Client: The target is the RQC P-site tRNA stabilizing factor from unclassified Nitrospirota: MRLDLFLKTARLVKRRVVAQSLCEAGRVLVNGREARSSREIRTGDRIAVHYAARTVDIEVLIVPERPGRMNSPDLYRVLSETRVSGGEEPWKRSPS

The starting binder is a nanobody: QVQLVESGGGLVQAGGSLRLSCTASGYPFVLLTMAWYRQAPGKERELVAAIRTNGGTDYADSVKGRFTISRDNTKNTVSLQMDSLKPEDTAVYYCNAYVSFDPRGSEEHFWGQGTQVTVSS

Modelled complex:
């Protein structure tokens, strides 16, 4: 299952296009590395989502064969949720 | 930690123009919905204009045809061009950024400090 579809199916984002935008902006890490929205997700993968005011780290428990077949809380467990500090970002962006 | 810095407020005569600007930092600008709100003395804060990530815009009825919101994703700025200003437009104008794509959380809003716009008759 693609990363963008997994994030929507797990209800970590509201829409698949939001997941794609977050991935393009470097706001989604898989196993500590920035990941493309097309990345294949597997059980045991660790996903970090950098929202505007918080970061959520999860471990993938189940990758469903079809979207919406299982409840979203059953697909992953939360490893941590933290508020975003003024610390270093996982990507580099030059202001113009 | 989205930070918003506003500029461009001031005093202008009725019928004049002003351009407000707001620079965002601390989150990828292309993911932010940007807006301008205003609050006149004795009134509640009201939406003036909003611009979504896809460029779609909304305006309060009272400013349609006079105000134009725009964004520049290369400069991380949102602007409000205010033409044909009226004394009723006198208010503190606030830059707002928000995101609503985490279904497990509420909408997240971030506010600037505000900039005074005064329109004299």
């Amino acid at each position: 299952m693609r990363l963008d579809l997994f994030l929507k199916t797990a209800r970590l984002v509201k829409r698949r296009v939001v997941a794609q935008s977050l991935c393009e902006a470097g706001r989604v890490l898989v196993n500590g590395r920035e990941a493309r929205s097309s990345r294949e997700i597997r059980t045991g993968d660790r996903i970090a989502v950098h929202y505007a005011a918080r970061t959520v780290d999860i471990e993938v428990l189940i990758v469903p064969e079809r979207p919406g077949r299982m409840n979203s809380p059953d697909l992953y467990r939360v490893l941590s949720e933290t508020r975003v500090s003024g610390g270093e970002e996982p990507w580099k962006r030059s202001p113009s | 930690q989205v930070q918003l810095v506003e500029s461009g407020g001031g005093l202008v005569q009725a019928g004049g123009s002003l351009r407000l600007s707001c620079t965002a930092s601390g989150y990828p600008f292309v993911l932010l919905t940007m807006a301008w709100y205003r609050q006149a003395p004795g009134k509640e804060r009201e939406l003036v204009a909003a611009i979504r990530t896809n460029g779609g815009t909304d305006y309060a009825d009272s400013v349609k045809g006079r105000f134009t919101i725009s964004r520049d994703n290369t400069k991380n700025t949102v602007s409000l061009q205010m033409d044909s200003l009226k004394p009723e437009d006198t208010a503190v104008y606030y830059c707002n950024a928000y995101v609503s794509f985490d279904p497990r959380g509420s909408e997240e809003h971030f506010w600037g400090q505000g900039t005074q716009v005064t329109v004299s008759s």

What is the site like?

Consultant: The target offers a loop from Arg11 to Lys14, a helix bearing Val18 and Leu22, a loop from Tyr51 to Ala53, charged strand residues including Arg54, Glu81 and Arg83, and a patch at Pro90 and Trp91. All structures and effects here are predicted, with no binding measurements behind them. Numbering is sequential along each chain and follows no antibody scheme.

Client: What happens with alanine in place of Val30 in the binder's CDR1 loop, plus aspartate in place of Phe101 and valine in place of Pro103 in CDR3?

Consultant: Predicted affinity rises, and this mutant becomes the working design. The starting nanobody cannot be placed reliably, whereas now Asp101 rests against target Val18, and Val103 against target Arg11, Leu12 and Lys14. Ala30 makes no lasting contact. The replacements come together, so none takes the credit alone.

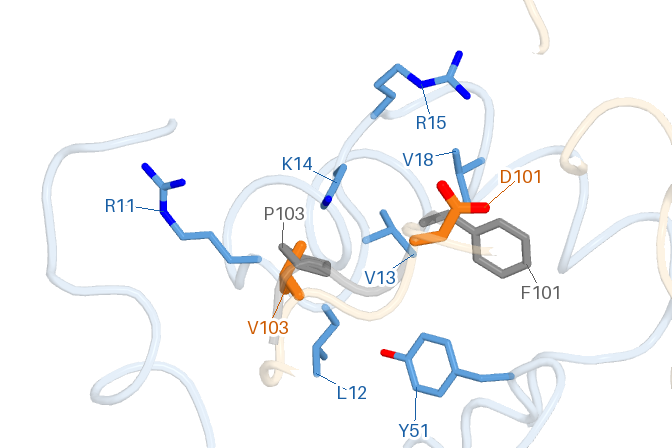
Aspartate in place of Phe101 and valine in place of Pro103, old side chains gray and new orange, with target residues including Arg11, Lys14 and Val18 in blue. The close-ups each come from a single predicted structure, whose polar contacts are dashed; the discussion ignores those that don't recur across predictions.

Client: And valine in place of Phe29 in CDR1, with threonine in place of Ser100 and glycine in place of Ser106 in CDR3?

Consultant: The set is predicted to be harmless but no help, so the working design stays. Position 100 loses its backbone hydrogen bond to target Lys14, and binder Asp102 its salt bridge to target Arg54. New contacts with target Ala52 and Gly86 may compensate.

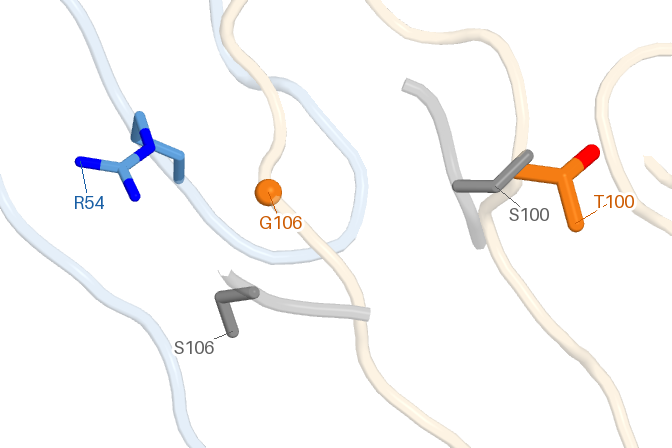
Glycine in place of Ser106 and threonine in place of Ser100, with target Arg54 and the old binder laid onto the new pose.

Client: What about proline back in place of Val103?

Consultant: Predicted affinity rises sharply, and the proline is carried forward. It keeps valine's partners and adds target Val13. Binder Asp101 leaves target Val18 to lie against Tyr51 and hydrogen-bond to the Ala52 backbone, though binder Arg104 loses a hydrogen bond to target Tyr76. Proline's ring restricts the backbone, which may hold CDR3 in a shape that fits both target loops.

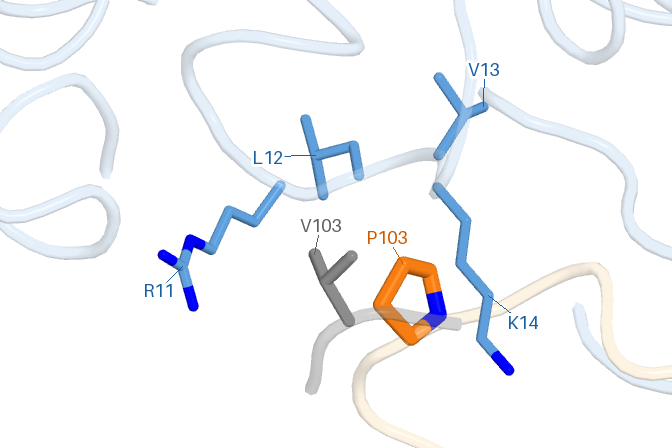
Proline in place of Val103, beside target Arg11, Leu12, Val13 and Lys14.

Client: How does lysine in place of Glu108, further along CDR3, fare?

Consultant: It is predicted to be harmful. Lysine still touches target Ala53, but glutamate's salt bridge to target Arg83 is gone, and a positive charge probably sits poorly near that arginine.

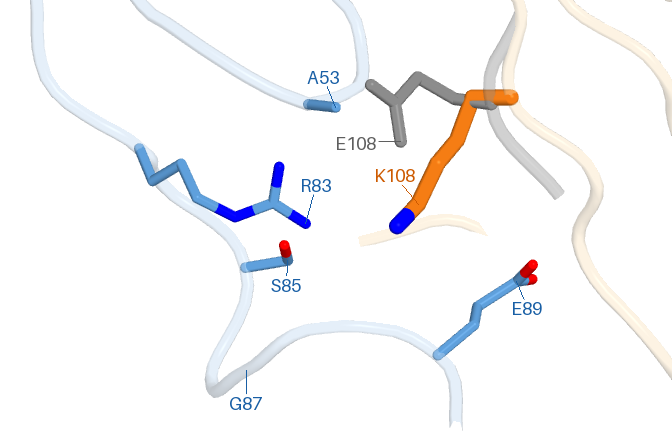
Lysine in place of Glu108, with target Ala53, Arg83 and Glu89.

Client: And tyrosine in place of Ser100?

Consultant: This replacement is predicted to be helpful and joins the working design. Serine hydrogen-bonds to target Lys14, while tyrosine packs against it. Lysine has a long hydrocarbon stem beneath its charge, which an aromatic ring may cover well.

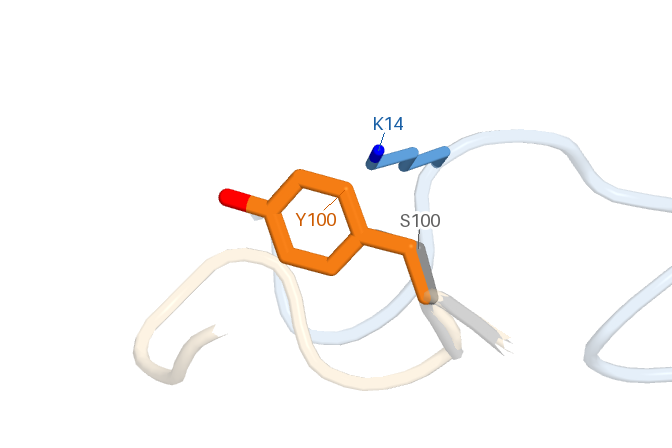
Tyrosine in place of Ser100, beside target Lys14.

Client: What does aspartate in place of Tyr100 do?

Consultant: Predicted affinity falls, even though aspartate forms a salt bridge with target Lys14. An exposed ion pair competes with water, so it may be worth less than the ring's packing.

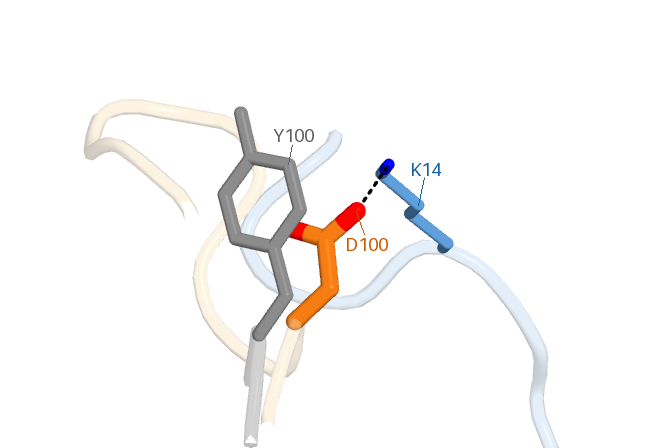
Aspartate in place of Tyr100, beside target Lys14.

Client: And aspartate in place of Asn54, in the binder's CDR2?

Consultant: Predicted affinity is about unchanged, and asparagine stays. Neither side chain holds a consistent contact with the target.

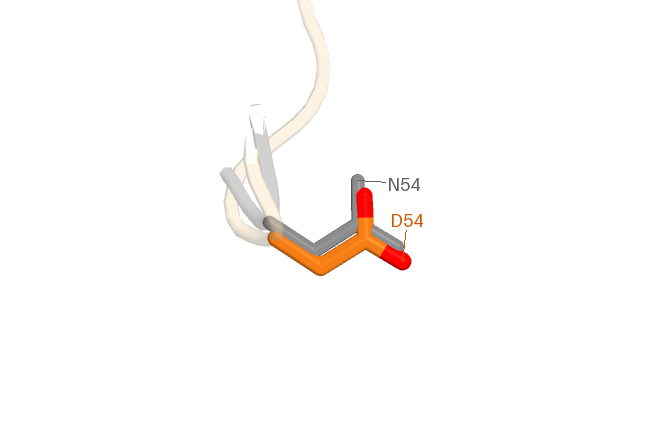
Aspartate in place of Asn54, with no target residue near enough to draw.

Client: What about valine in place of Asp101?

Consultant: Predicted affinity falls steeply, and the mutant has no dependable placement. Aspartate lies against target Tyr51 and hydrogen-bonds to the Ala52 backbone. Valine's side chain cannot make that bond, which may anchor the loop.

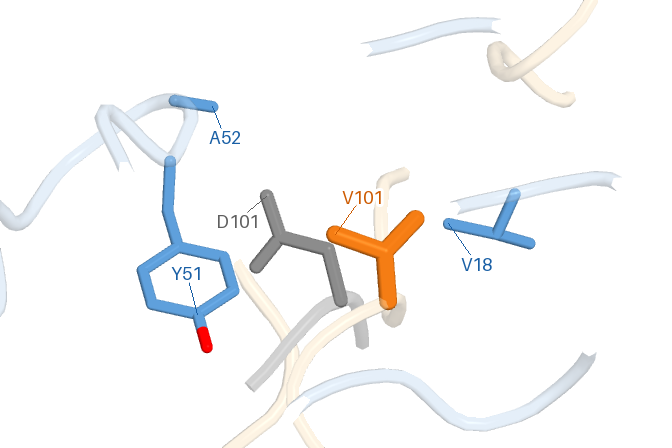
Valine in place of Asp101, with target Val18, Tyr51 and Ala52.

Client: In CDR1, how about aspartate in place of Tyr27?

Consultant: That is predicted to be very harmful, and the binder's position becomes uncertain. Tyrosine spans target Leu22, Arg27 and Ala52. A short, charged side chain probably cannot cover that surface, even with an arginine nearby.

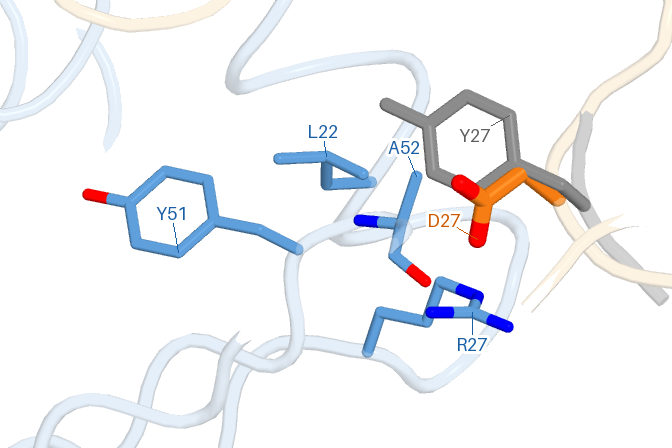
Aspartate in place of Tyr27, laid onto the earlier pose, with target Leu22, Arg27 and Ala52.

Client: And isoleucine in place of Glu108?

Consultant: Predicted affinity falls. Isoleucine touches target Ala53 and Gly87, and binder His109 gains a backbone hydrogen bond with target Glu88, but the salt bridge to target Arg83 disappears. Lysine also loses that bridge, which suggests the negative charge matters here.

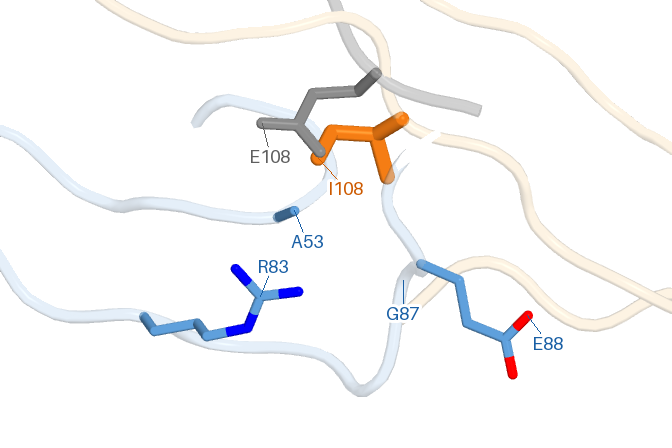
Isoleucine in place of Glu108, with target Ala53, Arg83, Gly87 and Glu88.

Client: What follows from methionine in place of Pro103?

Consultant: A large fall in predicted affinity. Methionine reaches target Val56 but keeps only Leu12 of proline's partners. Binder Tyr100 loses target Lys14, and Asp101 loses target Tyr51 and Ala52. As with valine, this suggests proline positions its neighbors.

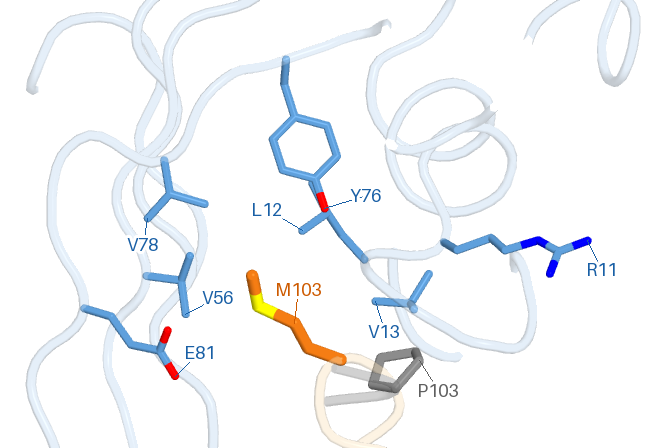
Methionine in place of Pro103, with target Arg11, Leu12, Val13 and Val56.

Client: Suppose we combine serine in place of Thr53 in CDR2 with serine in place of Tyr100 and aspartate in place of Arg104 in CDR3?

Consultant: Together they are predicted to be very harmful. Ser100 only grazes target Lys14. Arg104 sits near the like-charged target Arg54 but bridges to Glu81, and aspartate gives up that bridge while scarcely reaching Arg54. Binder position 53 has no stable contact either way. The losses at 100 and 104 may both contribute.

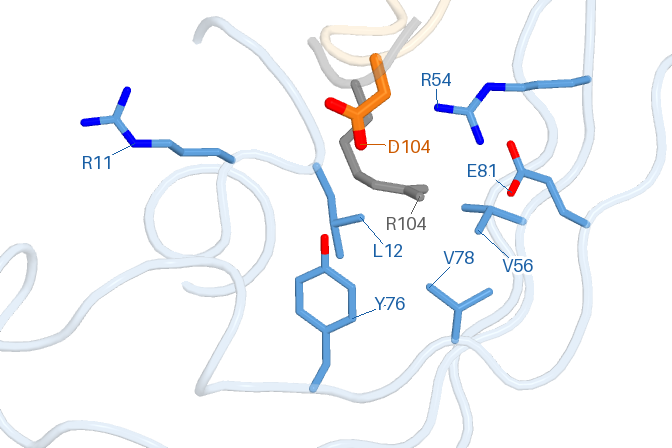
Aspartate in place of Arg104, with target Arg54, Tyr76 and Glu81.

Client: And leucine in place of Gly105, next door?

Consultant: Predicted affinity falls a long way. Leucine presses on target Arg54, which glycine only brushes, but binder Asp102 loses its salt bridge to that arginine and Pro103 loses target Lys14. The loop may need glycine's small size or backbone freedom.

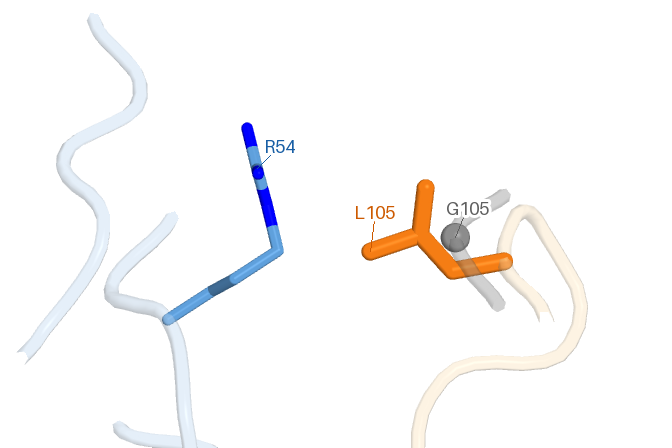
Leucine in place of Gly105, beside target Arg54.

Client: What about phenylalanine in place of Arg104?

Consultant: It is predicted to be strongly harmful. The ring settles among target Leu12, Val56, Tyr76 and Val78, yet the bridge to Glu81 goes, and binder Pro103 parts from target Val13 and Lys14. The new hydrophobic contact apparently does not repay those losses.

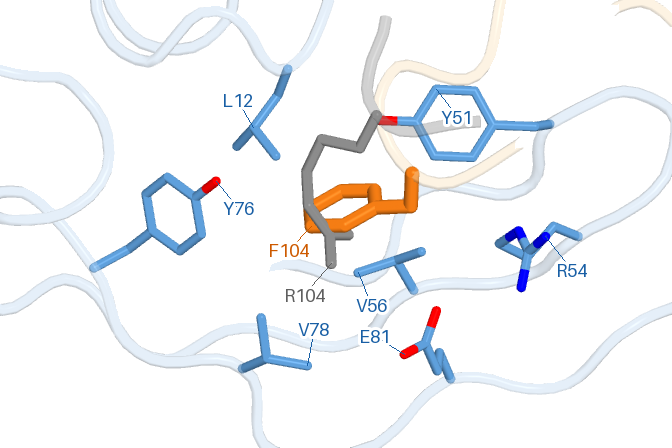
Phenylalanine in place of Arg104, with target Leu12, Val56, Tyr76, Val78 and Glu81.

Client: How does tryptophan in place of Asp102 do?

Consultant: Predicted affinity falls sharply. Tryptophan keeps contact with target Tyr51 and lies against Leu12, Arg54 and Val56, but cannot form aspartate's salt bridge with Arg54. Charge pairing seems to count for more than bulk here.

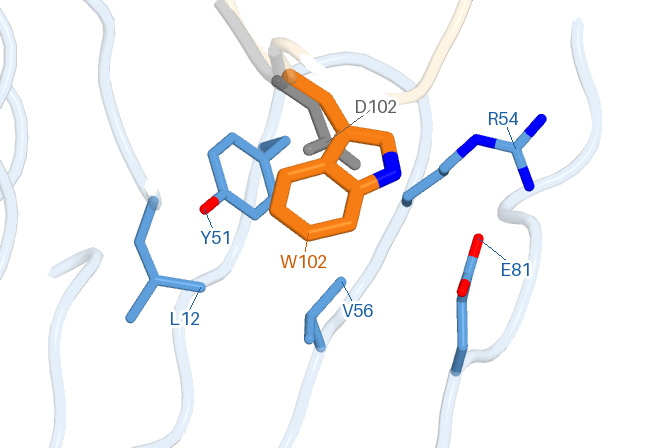
Tryptophan in place of Asp102, with target Leu12, Tyr51, Arg54 and Val56.

Client: And phenylalanine in place of Asp101, glycine in place of Arg104 and aspartate in place of Ser106?

Consultant: The combination is predicted to be very harmful, and the binder docks differently. Position 101 trades target Tyr51 and Ala52 for Lys14, which Asp106 only skims, and Gly104 offers nothing to target Glu81. The blame cannot be divided among them.

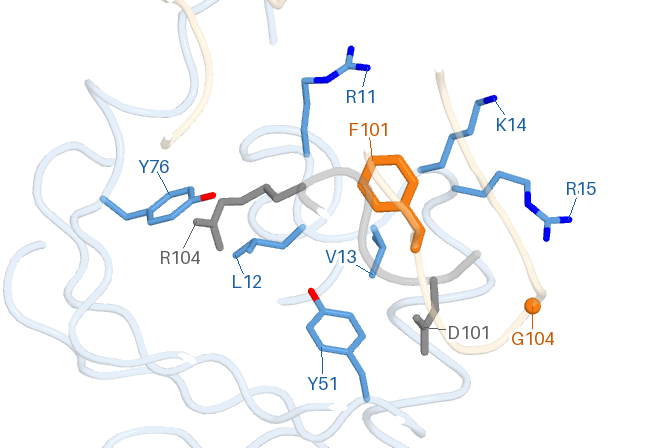
Phenylalanine in place of Asp101 and glycine in place of Arg104, with target Lys14, Tyr51 and Tyr76.

Client: What about isoleucine in place of Asp102?

Consultant: Predicted affinity falls heavily, with no trustworthy pose to explain it. Like tryptophan, isoleucine removes the charge that pairs with target Arg54, which supports a need for aspartate.

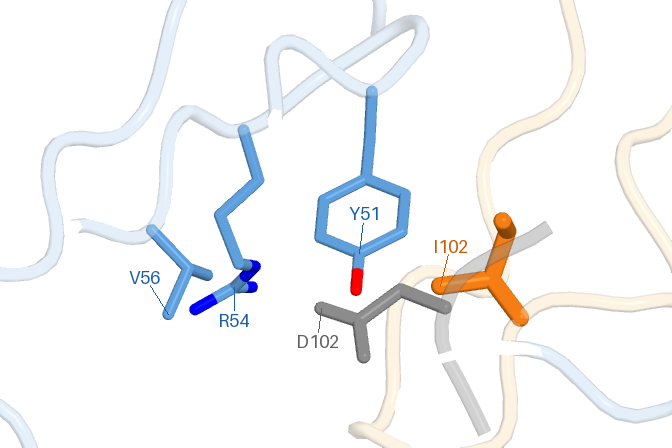
Isoleucine in place of Asp102, with target Tyr51, Arg54 and Val56.

Client: And isoleucine in place of Leu31 in CDR1, with arginine in place of Tyr100 and valine in place of Phe110 in CDR3?

Consultant: These are predicted to be highly harmful as a group. Ile31 keeps target Ser21 but loses Val18 and Leu22, Arg100 brings positive charge close to target Lys14, and Val110 loses target Ala52. Any of these could contribute.

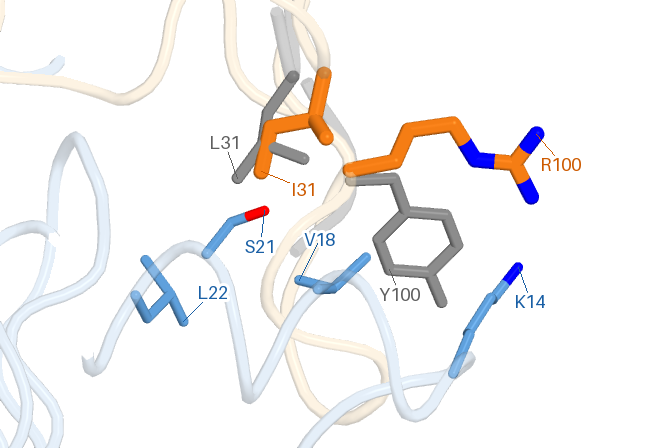
Isoleucine in place of Leu31 and arginine in place of Tyr100, with target Lys14, Val18, Ser21 and Leu22.

Client: What of glutamine in place of Arg104, serine in place of Gly105 and tyrosine in place of Phe110?

Consultant: Predicted affinity falls greatly. Ser105 hydrogen-bonds to target Arg83 and Tyr110 adds contact with target Gly86, but Gln104 lacks the bridge to target Glu81. Losing the arginine or the glycine is a plausible cause, given the single replacements at those positions.

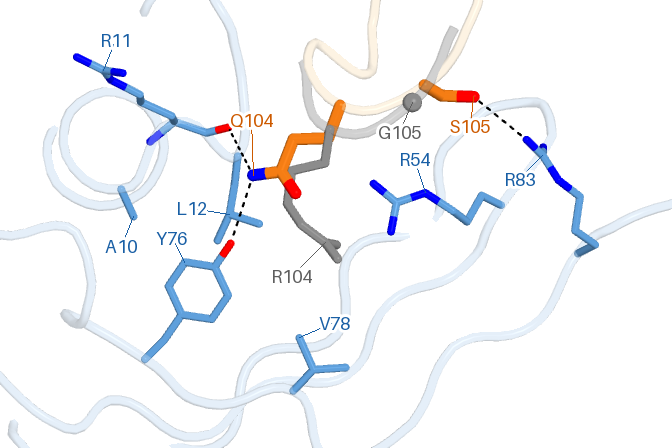
Glutamine in place of Arg104 and serine in place of Gly105, with target Arg54, Tyr76 and Arg83.

Client: Which design is best overall?

Consultant: The working design with Ala30, Tyr100 and Asp101, and its original Pro103 restored. Its predicted affinity is far above the start's, and its interface is modelled with confidence: QVQLVESGGGLVQAGGSLRLSCTASGYPFALLTMAWYRQAPGKERELVAAIRTNGGTDYADSVKGRFTISRDNTKNTVSLQMDSLKPEDTAVYYCNAYVYDDPRGSEEHFWGQGTQVTVSS

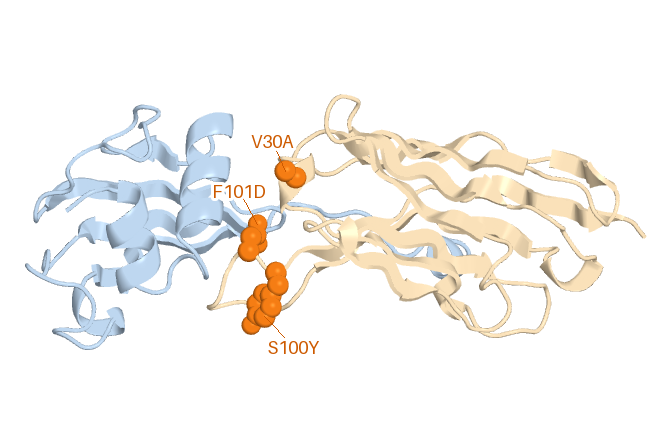
The whole final complex, target pale blue and binder pale orange, with side chains that differ from the start as orange spheres.

Client: So what does this target want from a binder?

Consultant: The predictions favor a precisely shaped CDR3: an aromatic ring at 100 against target Lys14, aspartate at 101 for the target's Ala52 backbone, proline at 103 along target Arg11 to Lys14, and glycine at 105. They favor matched charges too, with binder Asp102, Arg104 and Glu108 facing target Arg54, Glu81 and Arg83 respectively.

In CDR1, they favor Tyr27 over a small acid, and Leu31 sits against the target helix. Framework Arg45, Tyr94 and Trp111 meet target Trp91, though no mutant tests them.

They argue against trading the salt bridges for hydrophobic bulk, putting charge at 100 or enlarging 105. On this target, added contacts tend not to repay the loss of those CDR3 already makes.